User: The target is the DUF4145 domain-containing protein from Pseudobacteroides cellulosolvens.

Target sequence: MLNNFKFRELTPENFFEYDKRGSNKEISRELAIEATKFFFEAQLSEKVPKDTRELFEVARAVMIYGVNFYPLYTVGAEQLFRVAENALRMKCNQTGIVPNQGKYMFANMLGALVGNRVIDREHIDIWYSFKKLRNIFSHPEFQQLFPPGDVLDWMDLVSEYINRLFE

Starting nanobody sequence: QVQLVESGGGLVQPGGSLRLSCAASGFTLSNYYNYWVRQAPGKGPEWLSHMGSENGGTKYTDSVKGRFTISRDNAKNTLYLQMNSLKPDDTAVYYCVADRPGPPYFAYWGQGTQVTVSS

This is the structural model for those sequences.
């Protein structure tokens, strides 16, 4: 299994080429464009702080180059955790709510915002699910990857709940 | 052994409907990113629709939104594409694709099924 597997080798001459990933069909320019368009559907509202919106665009940028190097889809999903964490921090700053022990870490900020009813208690598990994106690459023995469809679902979910937070 | 087998294509009049099926064997389809691609004669392939893995949502390209519906029956390990209000421009070979998320990662393509929309 592993002796037949490797990520494509990137070079200065081939970095713009598509990642075939061992597909039994060639990846065409048209297919790559159509697949990439889906990553432009999720949008953060203008009510969301600019810093948070800019981090979301970084996540999008990483994901769209997954067509050239497949692991970037998953790396972009990890960046979505940073977007969600930044959104919680911006909301704490906007409201003056101080996280427990003054620690501006994801769990402390989320707990404080739920405890002060800024975030609905029924959504706490959804927000906690975003922490999973932080640890996607925690396996030192091998690289786990998510397909672009799953990454798109995370992108939709993260954007939906950030938009709710600032509506 | 991993296989994807499309069926349900054929000749249909404009305005008609077809349902394409994609039966998967050798793996669990809901653990993969599933999508439909079509290729018309002399044209490049077009990504039509996809469905994420176990809890995934659906997305459609603009040319088929509102007319085509992707679905999956996990008990039958089968992906579907319901095609309504068919137009001559929908004439193509339709392929089912399952995208493997782990090593060795690659997309499995079926053999394709022909859809012809003609009066």

All structures and effects on binding here are computed predictions, not measurements.

Predict the outcome of the binder swaps Asp99Glu/Ala107Leu on complex formation.

Model: Complex formation is predicted to be favoured, so this mutant becomes the parent sequence. The starting nanobody has no reliable placement for comparison. Now, in CDR3, Glu99 hydrogen-bonds to target Tyr70 and rests against Pro147 and Pro148. Binder Leu107 meets target Ile27 and pairs backbones with Gly22 and Asn24. Either swap may help anchor the loop.

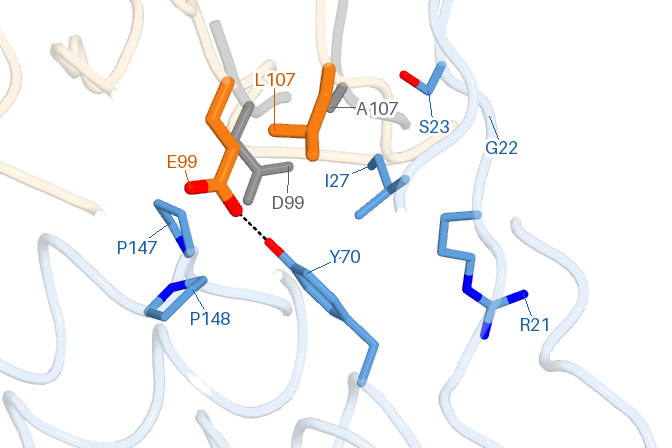
Asp99Glu/Ala107Leu near target Ile27, Tyr70 and Pro147, with old side chains gray, new ones orange and target residues blue. In every panel, a dashed line is a polar contact in that particular model; a bond that most other predictions lack is treated as absent in the text.

User: What does Pro101Val/Pro103Phe do to binding?

Model: It greatly weakens predicted binding. These CDR3 prolines lie against target Pro147 and Phe5, respectively, and the mutant has no dependable docking position. The replacements may disturb the loop's shape.

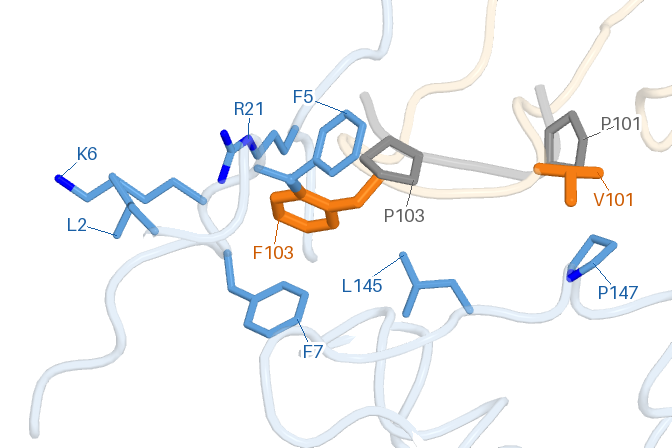
Pro101Val/Pro103Phe with target Phe5, Leu145 and Pro147.

User: Glu54Ile/Phe106Asn: keep or toss, binding-wise?

Model: Keep; predicted binding improves, making this the parent sequence. In CDR2, Glu54 has no stable partner, whereas Ile54 lies against target Asp150, Asp153 and Trp154. Removing a negative charge near those aspartates plausibly helps. Binder Phe106 lies along target Gly22 to Asn24, while Asn106 reaches target Phe5 and Tyr70 and hydrogen-bonds to the backbone of Arg21 and Gly22.

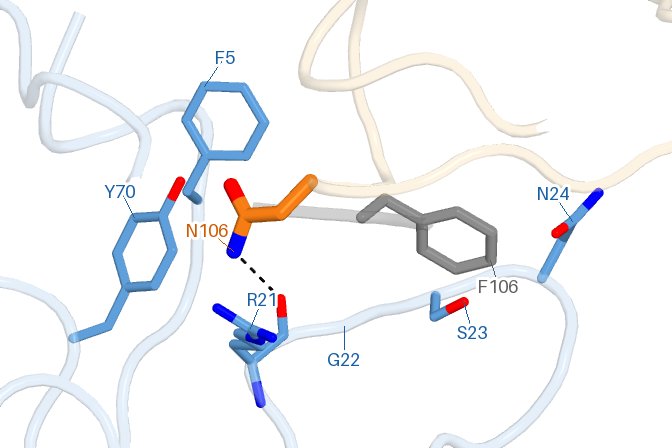
Phe106Asn with target Phe5, Arg21, Gly22 and Tyr70.

User: Determine whether binding rises after Lys59Val/Asn106Tyr.

Model: No, it is predicted to fall. In CDR2, Val59 still touches target Phe38 but loses lysine's salt bridges to Glu41 and Asp156. Binder Tyr106 rests on target Gly22 and Ser23 without asparagine's hydrogen bonds. Either loss could matter.

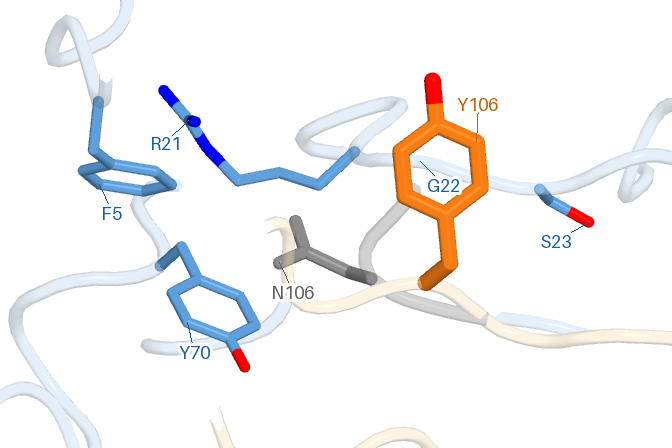
Asn106Tyr with target Arg21, Gly22 and Ser23.

User: Can you tell me whether Tyr33Val/Tyr108Phe improves or worsens binding?

Model: It improves predicted binding, and both swaps join the parent sequence. In CDR1, Tyr33 touches target Gly149 and Asp153; the smaller valine keeps Gly149 and trades Asp153 for Pro147 and Asp150. In CDR3, Phe108 settles against target Asn24, which tyrosine only grazes. A closer fit at either site could explain the gain.

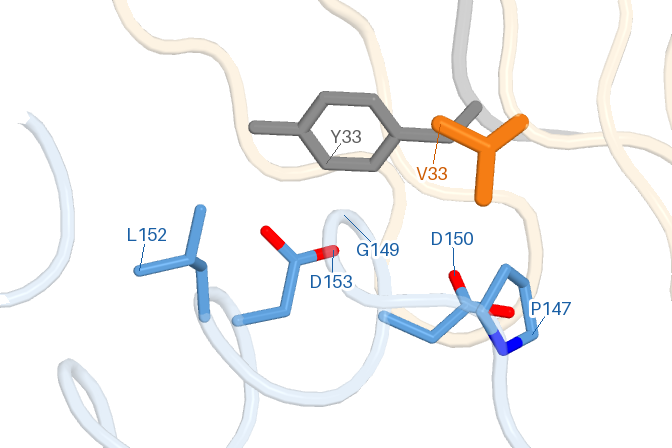
Tyr33Val with target Pro147, Gly149, Asp150 and Asp153.

User: Might the Asn106Trp/Leu107Tyr mutant be expected to bind more poorly?

Model: No; predicted binding is similar, and the parent sequence stays. Binder Trp106 trades target Phe5 for Tyr70 and Leu145, while binder Tyr107 still meets target Ile27. Both retain their backbone pairing. The new packing may offset the lost salt bridge between binder Glu99 and target Arg21.

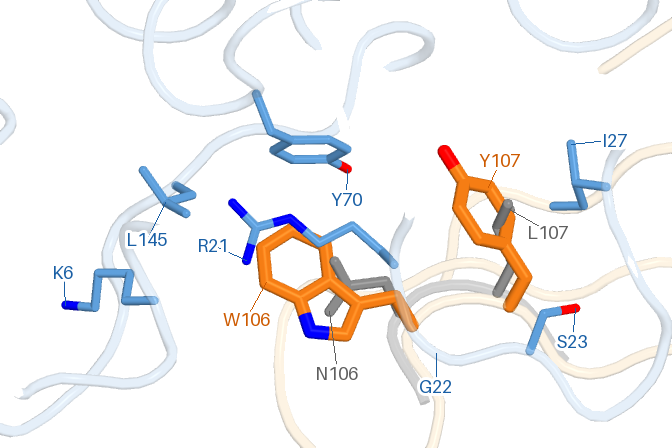
Asn106Trp/Leu107Tyr with target Arg21, Ile27, Tyr70 and Leu145.

User: Predict the outcome of Val33Asp/Arg100Met on complex formation.

Model: Complex formation is predicted to be disfavoured. Binder Asp33 gains a hydrogen bond to the target backbone, but loses valine's contact with target Pro147 and brings negative charge beside Asp150 and Asp153. Repulsion is a likely cost. In CDR3, Arg100 only brushes target Met1, and methionine finds no lasting partner.

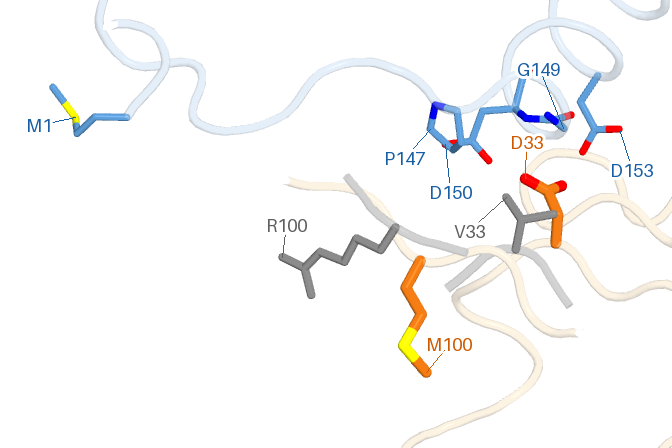
Val33Asp/Arg100Met with target Met1, Pro147, Asp150 and Asp153.

User: What does Ile54Tyr/Asn55Lys do to binding?

Model: Nothing notable; predicted binding holds steady, and the parent sequence stays. Binder Tyr54 gives up isoleucine's contact with target Phe146, but meets Trp154 and hydrogen-bonds to Lys132. Binder Lys55 only skims target Asp153, against which asparagine sits closely. Gains and losses may cancel.

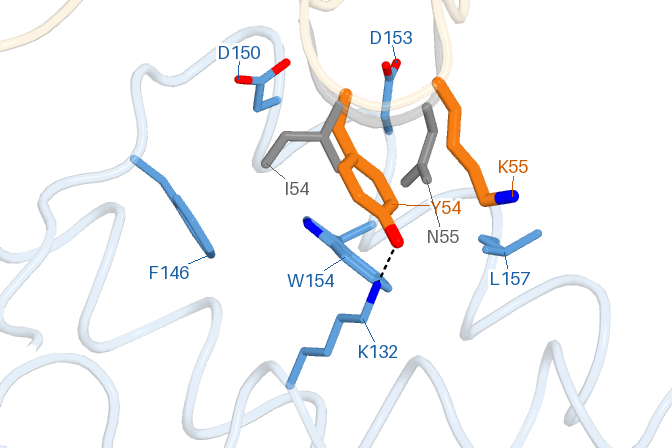
Ile54Tyr/Asn55Lys with target Lys132, Phe146, Asp153 and Trp154.

User: Arg100Lys/Leu107Tyr: keep or toss, binding-wise?

Model: Toss; modelled binding worsens. Binder Lys100 loses a faint contact with target Met1, and binder Tyr107 preserves most of leucine's contacts, so the local changes explain little. Binder Pro101 does lose target Phe5 and Tyr70, suggesting an indirect effect on the loop.

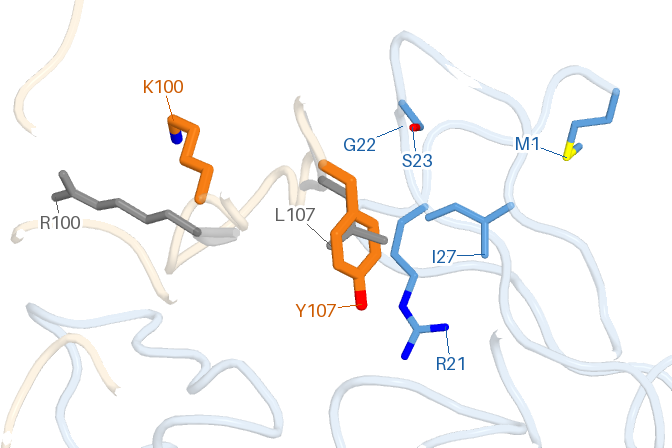
Arg100Lys/Leu107Tyr with target Met1, Arg21 and Ile27.

User: Determine whether binding rises after Ile54Glu/Leu107Phe.

Model: No, it is predicted to fall sharply. Binder Glu54 loses isoleucine's hold on target Phe146 and Asp150, while binder Phe107 keeps the backbone pairing and contacts with target Arg21 and Ile27. Returning an acid to an acidic patch seems the likelier cause, though neither swap is isolated.

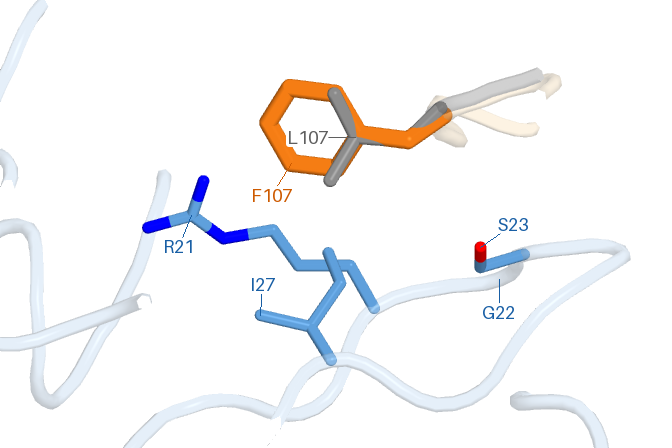
Leu107Phe with target Arg21, Gly22, Ser23 and Ile27.

User: Can you tell me whether Pro101Thr/Gly102Phe improves or worsens binding?

Model: It worsens predicted binding severely. Binder Pro101 nestles among target Phe5, Tyr70, Leu145 and Pro147; threonine retains only Pro147. Binder Gly102 grazes target Phe5, and its bulky replacement finds no stable contact. Framework Pro45 and Trp47 also lose interactions with target Leu31, so the disturbance seems to spread beyond CDR3.

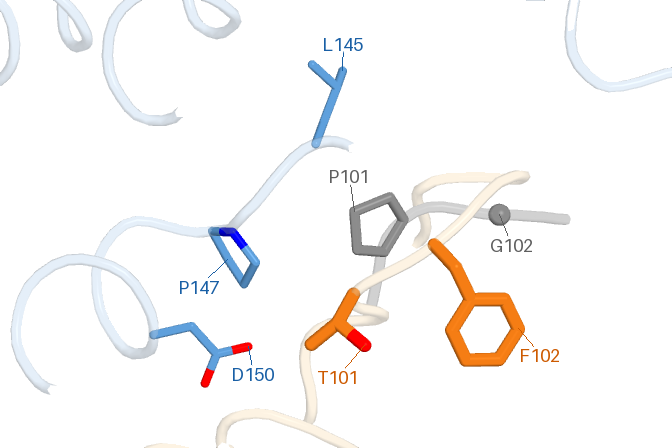
Pro101Thr/Gly102Phe with target Leu145, Pro147 and Asp150, the old binder overlaid on the new pose.

User: Might the Glu99Thr/Tyr105Glu mutant be expected to bind more poorly?

Model: Yes, much poorer binding is expected. The binder's short, neutral Thr99 loses glutamate's salt bridge to target Arg21 and hydrogen bond to Tyr70. Binder Glu105 bonds to target Tyr70 instead, but abandons tyrosine's packing along target Gly22 to Asn24. Moving the acid along CDR3 apparently fails to compensate.

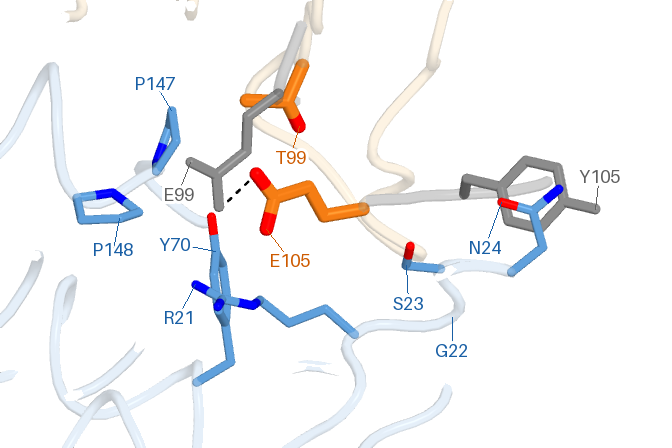
Glu99Thr/Tyr105Glu with target Arg21, Ser23, Tyr70 and Pro147.

User: Predict the outcome of Gly57Ile/Tyr105Lys on complex formation.

Model: Complex formation is predicted to be disfavoured. In CDR2, Ile57 keeps glycine's backbone hydrogen bond to target Asp153 and adds packing there and on Leu157. Binder Lys105 touches the same residues as tyrosine. Binder Lys59 loses target Leu152, but the contacts do not clearly explain the decline.

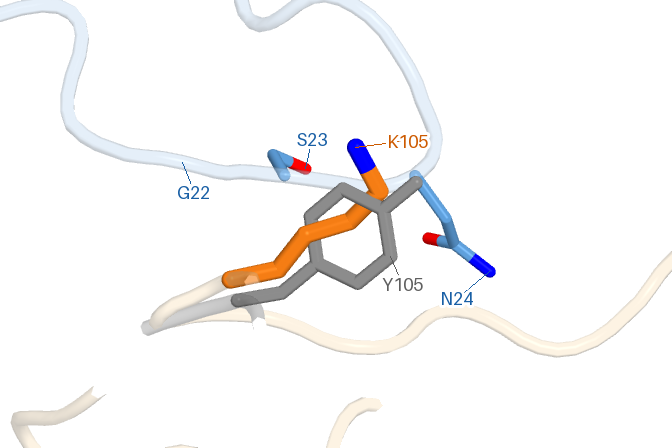
Tyr105Lys with target Gly22, Ser23 and Asn24.

User: What does Ile54Tyr/Lys59Gln do to binding?

Model: Nothing notable; computed binding holds steady, so neither swap is carried forward. Binder Tyr54 again trades target Phe146 for Trp154. Binder Gln59 keeps target Phe38 but loses Leu152 and both salt bridges. New bonds may compensate, from binder Lys65 to target Glu41 and from binder His50 to target Gly149 and Asp153.

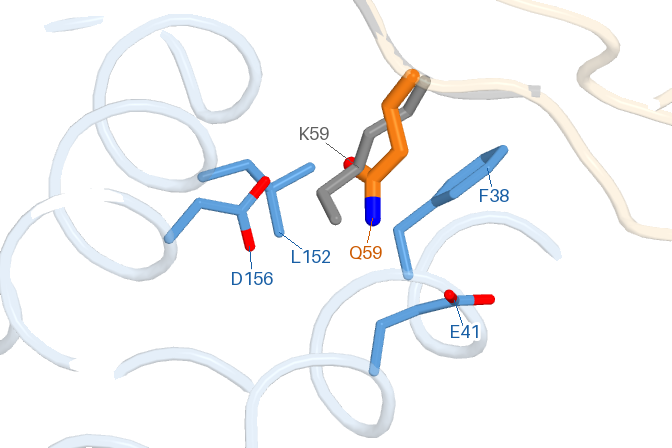
Lys59Gln with target Phe38, Glu41, Leu152 and Asp156.

User: Glu99Ser/Pro101Leu: keep or toss, binding-wise?

Model: Toss; predicted binding worsens greatly. Binder Ser99 loses glutamate's bonds to target Arg21 and Tyr70. Binder Leu101 only grazes target Tyr70, Gln144 and Leu145, replacing proline's close fit. The nanobody shifts, plausibly because two neighbouring CDR3 contacts loosen together.

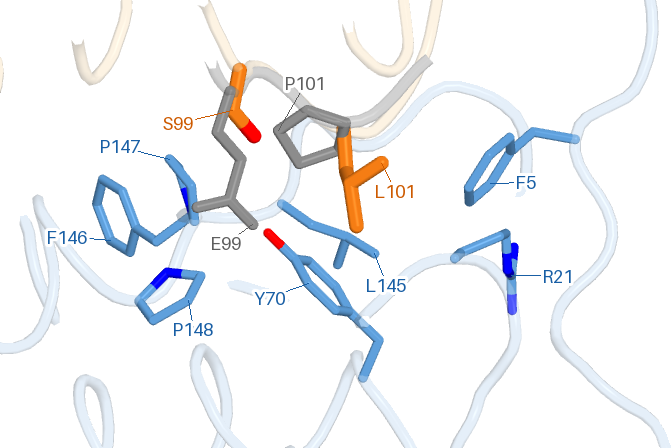
Glu99Ser/Pro101Leu with target Arg21, Tyr70, Leu145 and Pro147.

User: Determine whether binding rises after Gly57Arg/Pro101Gly.

Model: Yes, it is predicted to rise, and this becomes the parent sequence. Binder Arg57 replaces glycine's backbone bond to target Asp153 with packing and forms a salt bridge to Glu160, suiting this acidic helix. Binder Gly101 sheds proline's packing and only brushes target Tyr70 and Leu145 to Pro147. Its flexibility may let the loop settle, or arginine may outweigh its cost.

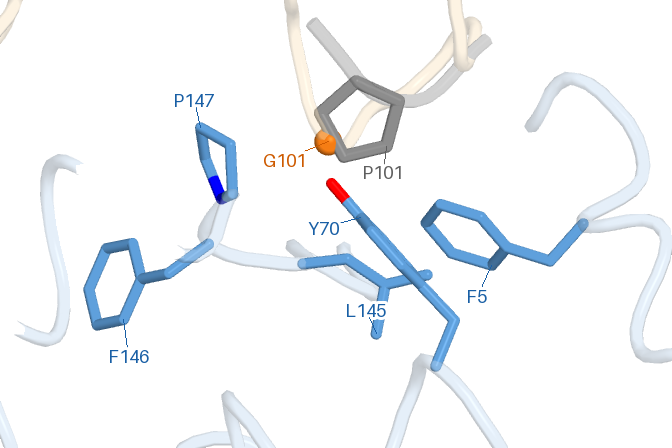
Pro101Gly with target Phe5, Tyr70, Leu145 and Pro147.

User: Can you tell me whether His50Tyr/Arg57Lys improves or worsens binding?

Model: It worsens predicted binding greatly. In CDR2, His50 hydrogen-bonds to target Asp153 and the Gly149 backbone; tyrosine loses both bonds and lies against target Phe38. Binder Lys57 stays positive but loses the salt bridge to target Glu160, perhaps through shorter reach. Both swaps loosen contact with the same helix.

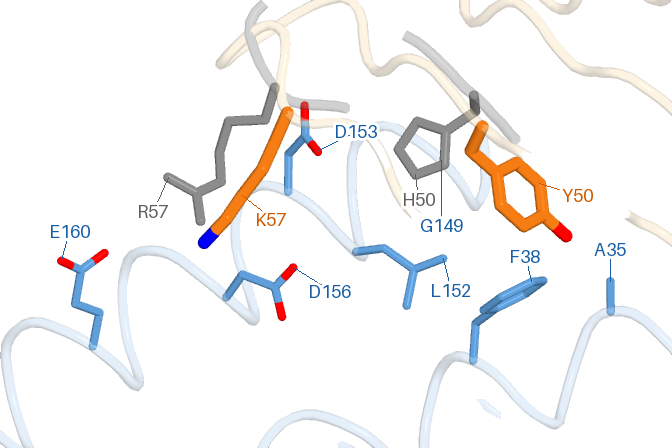
His50Tyr/Arg57Lys with target Phe38, Gly149, Asp153 and Glu160.

User: Which design is best overall, and what does this target want from a binder?

Model: The best carries Tyr33Val/Glu54Ile/Gly57Arg/Asp99Glu/Pro101Gly/Phe106Asn/Ala107Leu/Tyr108Phe. It has a confidently modelled interface and is predicted to bind far better than the start.

Final sequence: QVQLVESGGGLVQPGGSLRLSCAASGFTLSNYVNYWVRQAPGKGPEWLSHMGSINGRTKYTDSVKGRFTISRDNAKNTLYLQMNSLKPDDTAVYYCVAERGGPPYNLFWGQGTQVTVSS

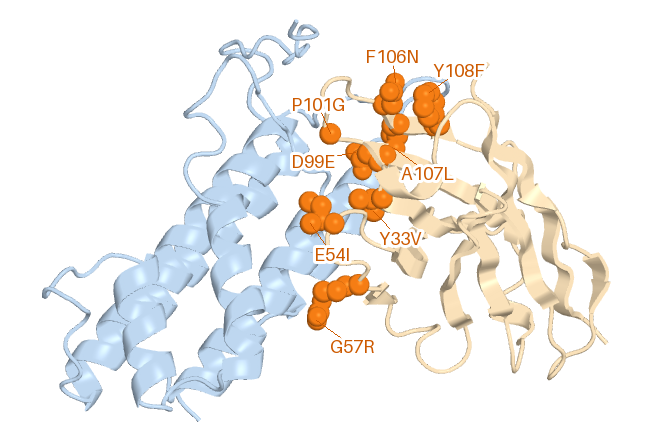
The final complex, with the target pale blue, the binder pale orange and side chains that differ from the start as orange spheres.

Because the swaps come in pairs, preferences at single positions are inferences. Along the target's acidic helix, from Pro148 to Glu160, the predictions favour a binder with compact Val33, hydrogen-bonding His50, uncharged isoleucine or tyrosine at 54, and long, positive Arg57. Binder Lys59 adds salt bridges, though glutamine is tolerated alongside Tyr54.

In CDR3, they favour Glu99 to link target Arg21 and Tyr70, glycine or proline at 101, and Tyr105 for packing. Binder Leu107 and Phe108 lie along the target loop around Ser23, with Leu107 pairing through its backbone. Framework Trp47 covers target Leu31, Ala35 and Phe38.

The predictions argue against acids at binder positions 33 and 54, short side chains at 99, valine, threonine or leucine at 101, charged residues at 105, and Tyr50 combined with Lys57.